An arginine on a strand of CheW, a chemotaxis protein from Sphingomonas, met a 76-residue minibinder in two ways: it paired its charge with a glutamate and lay against a methionine. Every structure and binding outcome here was predicted by computer, not measured.

The CheW target: MERLYLIARVADETIALPAGEIQSVVEVHDIAAIPRAPDHVAGLFALRSRVLTVIDSQRALGLGTHPHGAGPAVIVEVDGHSYALLVDQVEDVIEAAAPEPCPAVLGPSWRRAARGSIVREEGAVLLLDPGRIVAGPDPVAPR

The starting binder: EPTFMLEKNGNTIIVEVDGKEREFDLDKDKDEIKEFLRYMERYYRENFDDDDSQDAKRVRFFIKRLEYIIRAYERR

Backbone model:
């Protein structure tokens, strides 16, 4: 049985996210800063009656910094808390087979965040774990 | 601009459209869920003419997620 994935871009990389773990796709604006937040935490965003912790996915993955701290985001719930994961663009929603094992050669941030690899007609993409993106880089890792 | 949220807990689907929640039971509310899906498909058609905008993709994600849930449930 095929599974549903969201295809998105982060820092010129194409990635997949498990659609079943996504509550919504939104546009994030006017993020309020959190003093002394971890580097990958961009701030807080109010969406109607909800307050979301906004995650800079580029920083969480060691790929750079998301421009302007605003744009498309994917809402997930991790450990009972709501997060908005900034992405550069949402590209598509696809059905594909269950993930295959990750490639043997993979950068440390990717290896930490990846659940597997999704085979598509356009080529393979990494399926990332939203919880690992929320957690960000290991606090003692040399990055 | 309407927001579209979806959460699935077992047989229960909770959708939120522009802050208004609806709850569906996959066993008991099959016709209502399918009618809601048809409404969302019409909304998309009327508001997005092959638009590649992030707004269109946001609505398409919600629609595809709902369609997938219904289809997967019917195969069980």
């Amino acid at each position: 049985m095929e599974r549903l994935y969201l295809i998105a871009r982060v820092a010129d990389e194409t990635i997949a996210l498990p659609a079943g773990e996504i509550q919504s796709v939104v546009e994030v604006h006017d993020i309020a800063a959190i003093p002394r937040a971890p580097d990958h935490v961009a701030g807080l965003f109010a969406l109607r009656s909800r307050v979301l912790t906004v995650i800079d996915s580029q920083r969480a993955l060691g790929l750079g910094t998301h421009p302007h701290g605003a744009g498309p985001a994917v809402i997930v719930e991790v450990d009972g808390h709501s997060y908005a994961l900034l992405v550069d663009q949402v590209e598509d929603v696809i059905e594909a087979a269950a993930p295959e094992p990750c490639p043997a050669v993979l950068g440390p941030s990717w290896r930490r965040a990846a659940r597997g690899s999704i085979v598509r007609e356009e080529g393979a993409v990494l399926l990332l774990d939203p919880g690992r993106i929320v957690a960000g880089p290991d606090p003692v890792a040399p990055r | 601009e309407p927001t579209f949220m979806l959460e699935k807990n077992g047989n229960t689907i909770i959708v939120e459209v522009d802050g208004k929640e609806r709850e569906f039971d996959l066993d008991k509310d099959k016709d209502e869920i399918k009618e809601f899906l048809r409404y969302m498909e019409r909304y998309y058609r009327e508001n997005f003419d092959d638009d590649d905008s992030q707004d269109a993709k946001r609505v398409r994600f919600f629609i595809k997620r709902l369609e997938y849930i219904i289809r997967a449930y019917e195969r069980r």

That arginine was target R50. The binder's first strand hydrogen-bonded to nearby target Q23 and S24, while its second helix lay across target V25 and V93. Each mutant was built on and compared with the baseline, the best design so far.

F4M+E7Q+E16L ranked far worse than the starting design. On the binder's first strand, M4 kept the backbone hydrogen bond to target S24, and Q7 removed a like charge near target E77. But L16, on the second strand, could not form a salt bridge with target R50, and binder D18 lost its own with target R48, a plausible double cost.

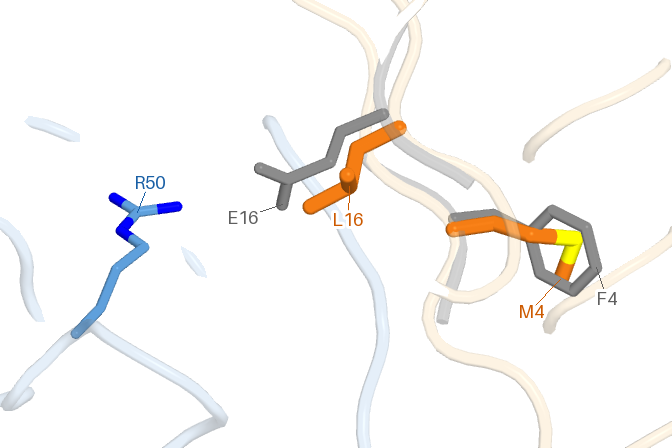
F4M and E16L near target R50, with old side chains in gray, new ones in orange and target residues in blue. These views use one predicted model apiece and draw its polar contacts as dashes; the text goes by what most predictions agree on, which may be fewer bonds.

The predicted effect of E16R+R65A was strongly negative. Binder R16 put a positive charge beside target R50, turning attraction into likely repulsion. On the second helix, A65 gave up arginine's hydrogen bonds to the backbone of target A19, G20 and I22.

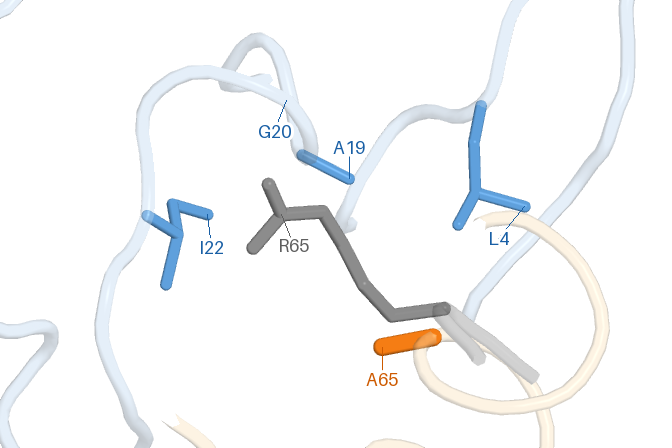
R65A beside target L4, A19, G20 and I22.

M5Y+A72L left predicted binding about the same and was not kept. On the first strand, tyrosine retained methionine's contacts with target S24, R50 and I75 and added Q23. Late in the second helix, L72 settled against target M1. The extra contacts brought no evident gain.

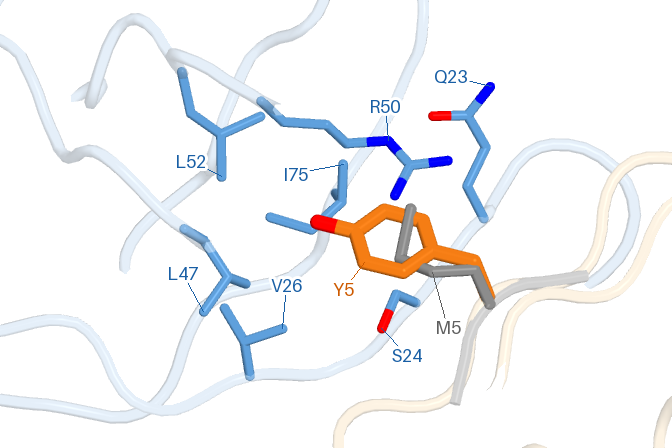
M5Y among target Q23, S24, R50 and I75.

M5L+G19E was predicted to weaken binding. The branched leucine touched target S24 and L47 but no longer R50 or I75, while E19, in a binder loop, leaned on target R48. Salt bridges also shuffled: binder E16 switched from target R50 to R48, binder E7 took up R50, and binder D18 lost its partner.

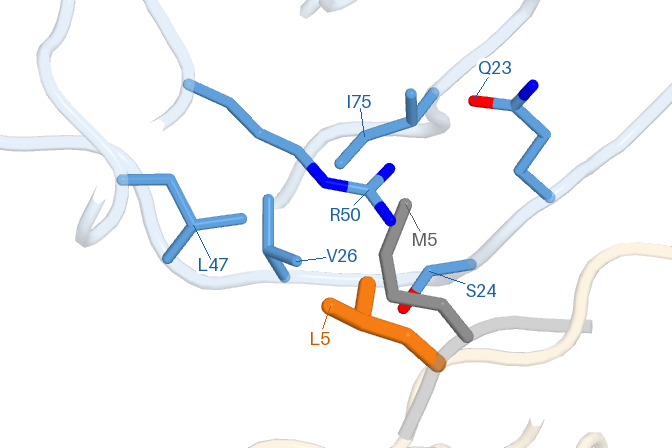
M5L with target S24, L47, R50 and I75.

E16S+R65F+A72R ranked much worse. The mutations removed the acid that paired with target R50 and the arginine that bonded to the target backbone, and added a charge late in the second helix. The binder could not be placed reliably, so its new contacts were unknown.

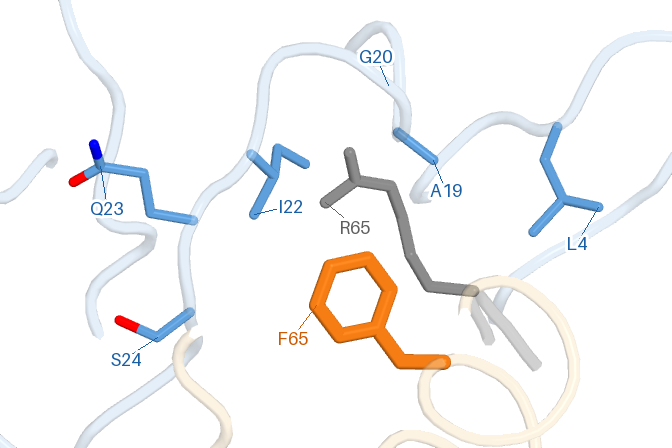
R65F near target A19, G20 and I22.

For R58G+F61W, the predicted effect was negative. Binder F61, midway along the second helix, had nestled among target L6, A19, I22, V25 and V93. The larger tryptophan lost A19 and spread toward target Q23 and S24. Glycine at 58 only grazed target V25 and may also have loosened the helix.

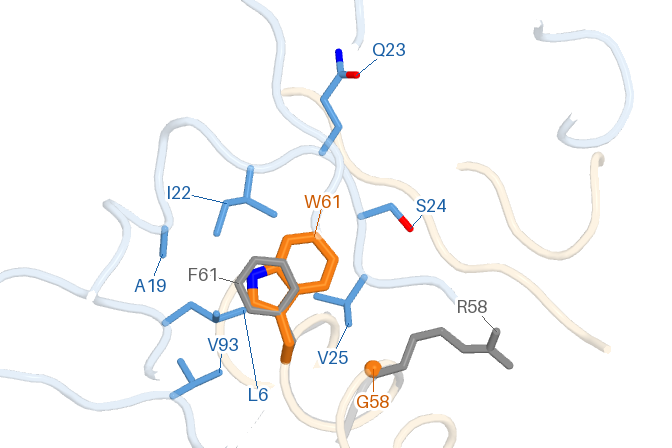
F61W and R58G against target L6, I22, V25 and V93.

E7Y+F61N was predicted to weaken binding sharply. Binder N61 hydrogen-bonded to the backbone of target E91 and V93 but left most of the hydrophobic patch, probably a poor trade. Binder Y7 touched target Q23 and bonded to R50, which lost its salt bridge with binder E16.

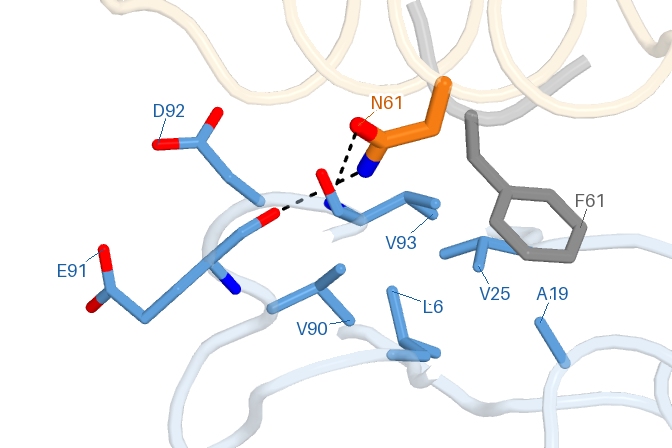
F61N with target L6, V25, E91 and V93.

F4L+K57H+A72K ranked far worse. Binder L4 kept the backbone bond to target S24, and K72 merely brushed the target's N-terminus. On the second helix, H57 still lay against target V90 and E91 but lacked lysine's hydrogen bond to the V90 backbone. These small changes did not explain so large a drop.

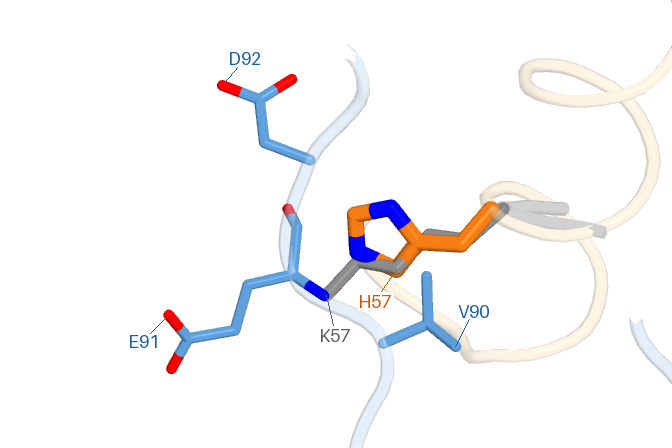
K57H beside target V90, E91 and D92.

M5D+Q54D had a strongly negative predicted effect, with no trustworthy bound structure. Binder M5 had rested on target I75, and Q54, on the second helix, against target P72, Q89 and V90. Short, charged aspartates may have been costly to bury in such partly nonpolar places.

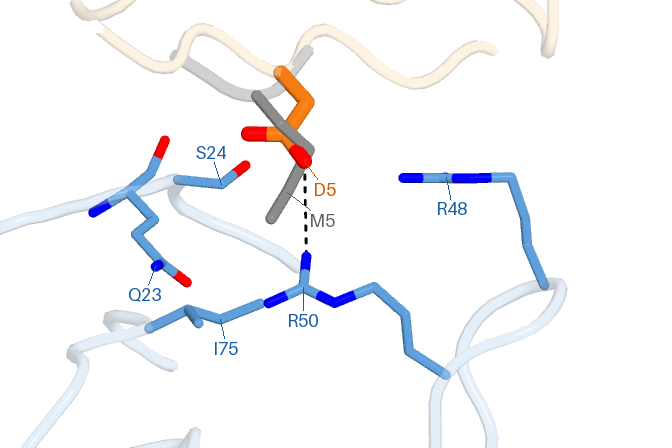
M5D near target S24, R50 and I75.

With G19E+R71N+A72G, binding was predicted to weaken. In the loop, E19 again leaned on target R48. On the second helix, N71 dropped the salt bridge to target E95, and G72 lost a faint contact with target M1. Either the missing charge pair or a more flexible helix could have contributed.

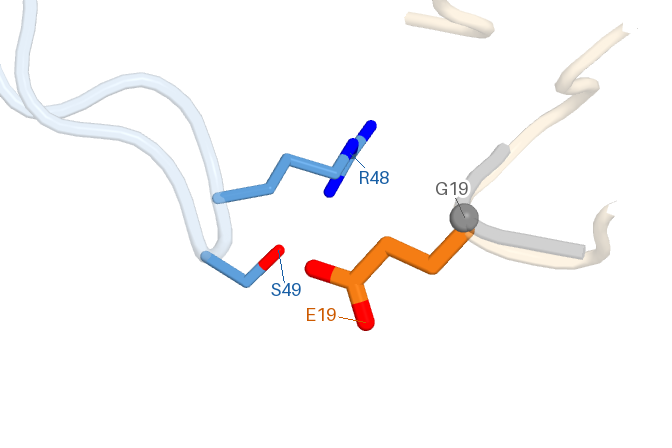
G19E next to target R48 and S49.

F61V+K64Y ranked much worse than the baseline. Valine reached target L6 and V93 but fell short of A19, I22 and V25. A helical turn away, Y64 kept lysine's contact with target V93, added target L4 and hydrogen-bonded to E95, apparently too little to make up for the lost ring at 61.

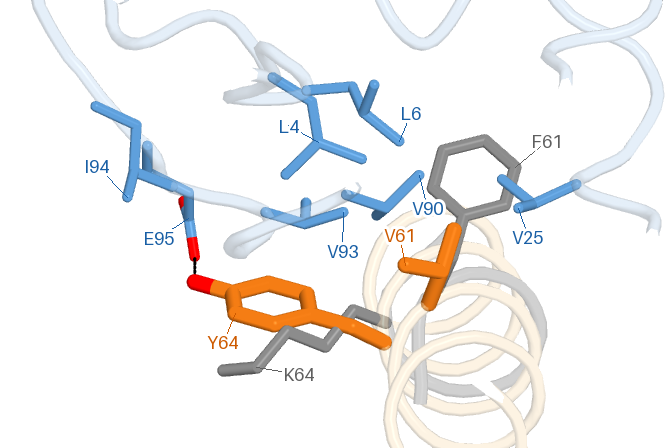
F61V and K64Y facing target L4, L6, V93 and E95.

R60K+R65K was roughly neutral for predicted binding, so the baseline stayed. Helix position 60, previously without a steady partner, gained a salt bridge to target D92. Binder K65 preserved the hydrogen bonds to the backbone of target A19 and I22, though not G20.

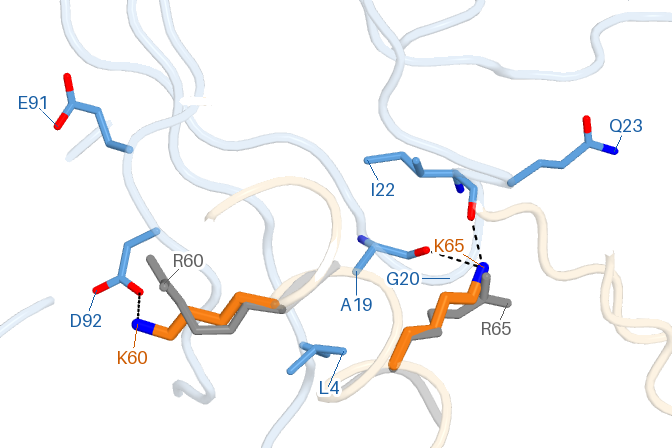
R65K and R60K with target A19, I22 and D92.

The predicted effect of L6Q+F61L+R71L was large and negative. In the baseline, binder L6 had paired backbones with target Q23, F61 had covered the hydrophobic patch, and R71 had bridged to target E95. The mutant's placement was too uncertain to show which change mattered.

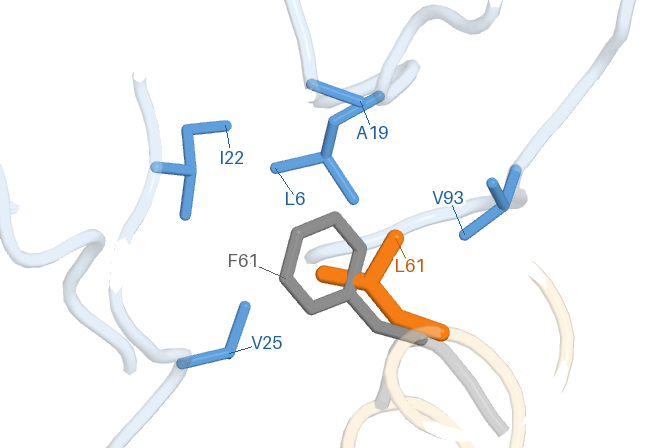
F61L, laid onto the baseline's pose, among target L6, I22, V25 and V93.

F4R+E7N ranked worse. Binder R4 brought its positive charge against target R50, and N7 found no lasting partner. The first strand seemed to slip by a residue: binder T3 now bonded to target S24, and binder M5 paired with target Q23, abandoning its packing against S24, R50 and I75.

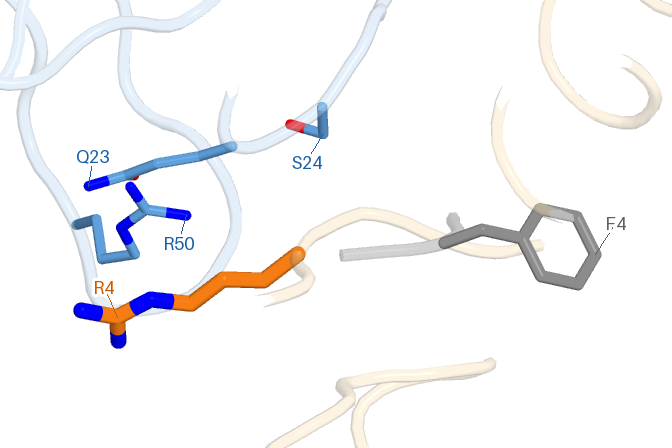
F4R near target Q23, S24 and R50, with the old binder laid onto the new pose.

R60N+R65N ranked about level with the baseline and was not carried forward. Binder N60 skimmed target V93, while N65 exchanged arginine's bonds to the target backbone for contact with target L4. Those bonds thus looked dispensable, which cast suspicion on E16 in the earlier mutants that changed both 16 and 65.

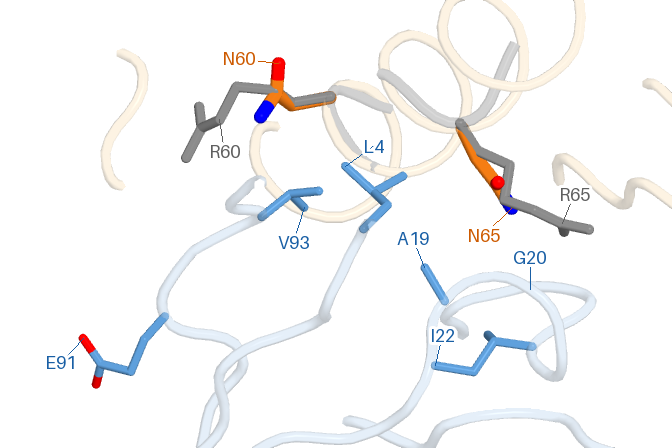
R65N and R60N with target L4, A19, G20 and V93.

F4Y+Q54F was predicted to strengthen binding and became the new baseline. Binder Y4 kept the backbone bond to target S24. F54 surrendered glutamine's hydrogen bond to target V90 and lay across target V25, V26, E27 and P72. Covering that surface with a ring was a plausible gain, although neither mutation was tested alone.

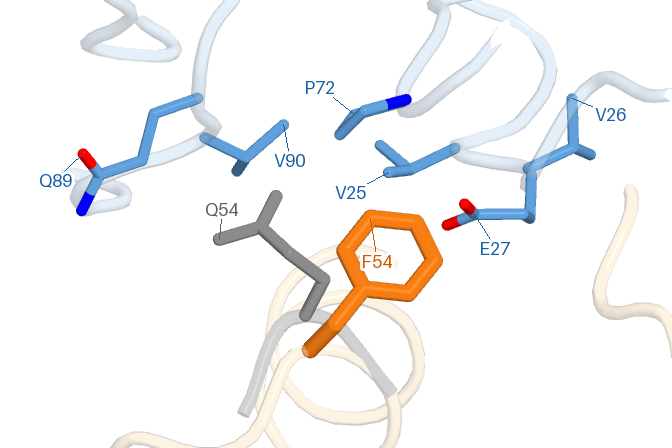
Q54F beside target V25, V26, E27 and P72.

E1Q+M5F+K57F ranked better than that baseline, and all three mutations were kept. At the binder's N-terminus, Q1 turned glancing contacts into hydrogen bonds with target E27 and R48. F5 held methionine's contacts and added target Q23 and L47. F57 traded lysine's hydrogen bond for broad packing on target L6, V25 and V90 through V93. More buried nonpolar surface probably helped, but the credit could not be divided.

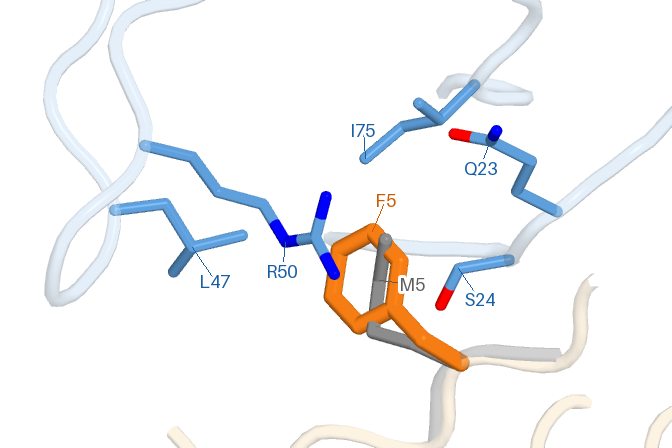
M5F among target Q23, S24, L47, R50 and I75.

D18I+Y68E+R71S had a negative predicted effect. On the second helix, Y68 had covered target M1, R3, L4 and E95 and bonded to the E2 backbone, whereas glutamate scarcely reached L4. Binder I18, in the loop, and S71 also forfeited the salt bridges to target R48 and E95, respectively.

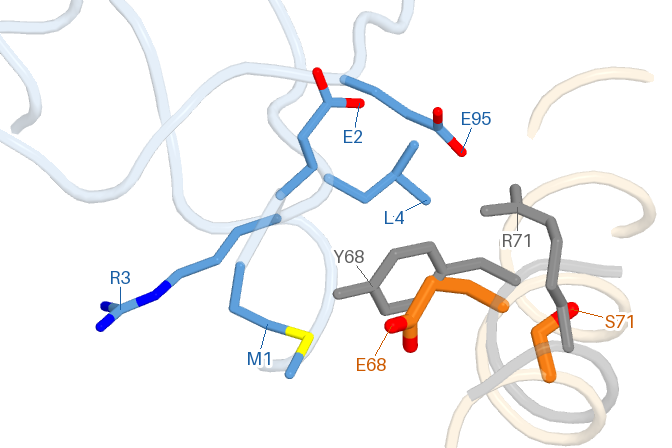
Y68E and R71S near target M1, E2, R3, L4 and E95.

The best design overall carried E1Q+F4Y+M5F+Q54F+K57F. It ranked far better than the start, with a confidently predicted interface.

Its sequence: QPTYFLEKNGNTIIVEVDGKEREFDLDKDKDEIKEFLRYMERYYRENFDDDDSFDAFRVRFFIKRLEYIIRAYERR

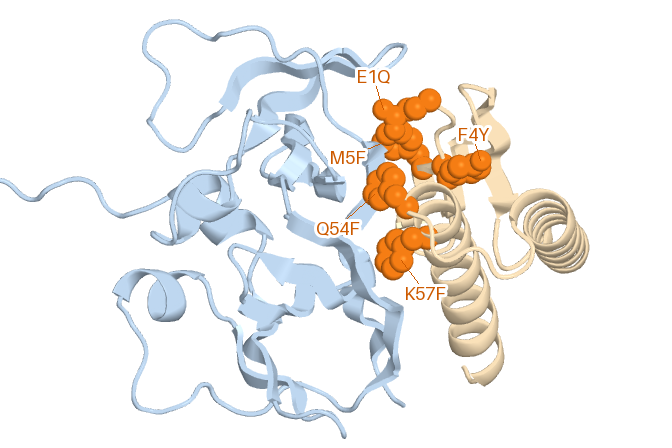
The final complex, with the target in pale blue, the binder in pale orange and side chains that differ from the start as orange spheres.

Against this face of CheW, the predictions favored a stripe of phenylalanines at binder helix positions 54, 57 and 61, together covering target L6, V25, V90 and V93. Every mutant that replaced F61, whether with something larger, smaller or polar, ranked worse, though always alongside other mutations. Farther along the helix, they favored keeping Y68 on the target's N-terminus and R71 opposite target E95, while binder positions 60 and 65 tolerated lysine or asparagine.

On the binder's strands, the predictions favored backbone bonds to target Q23 and S24, aromatic residues at 4 and 5, and the acids E16 and nearby D18 facing target R50 and R48. The changes to avoid, by these predictions, were a positive charge beside target R50, aspartates at binder positions 5 and 54, glycines in the contact helix, and the loss of ring coverage over the hydrophobic patch.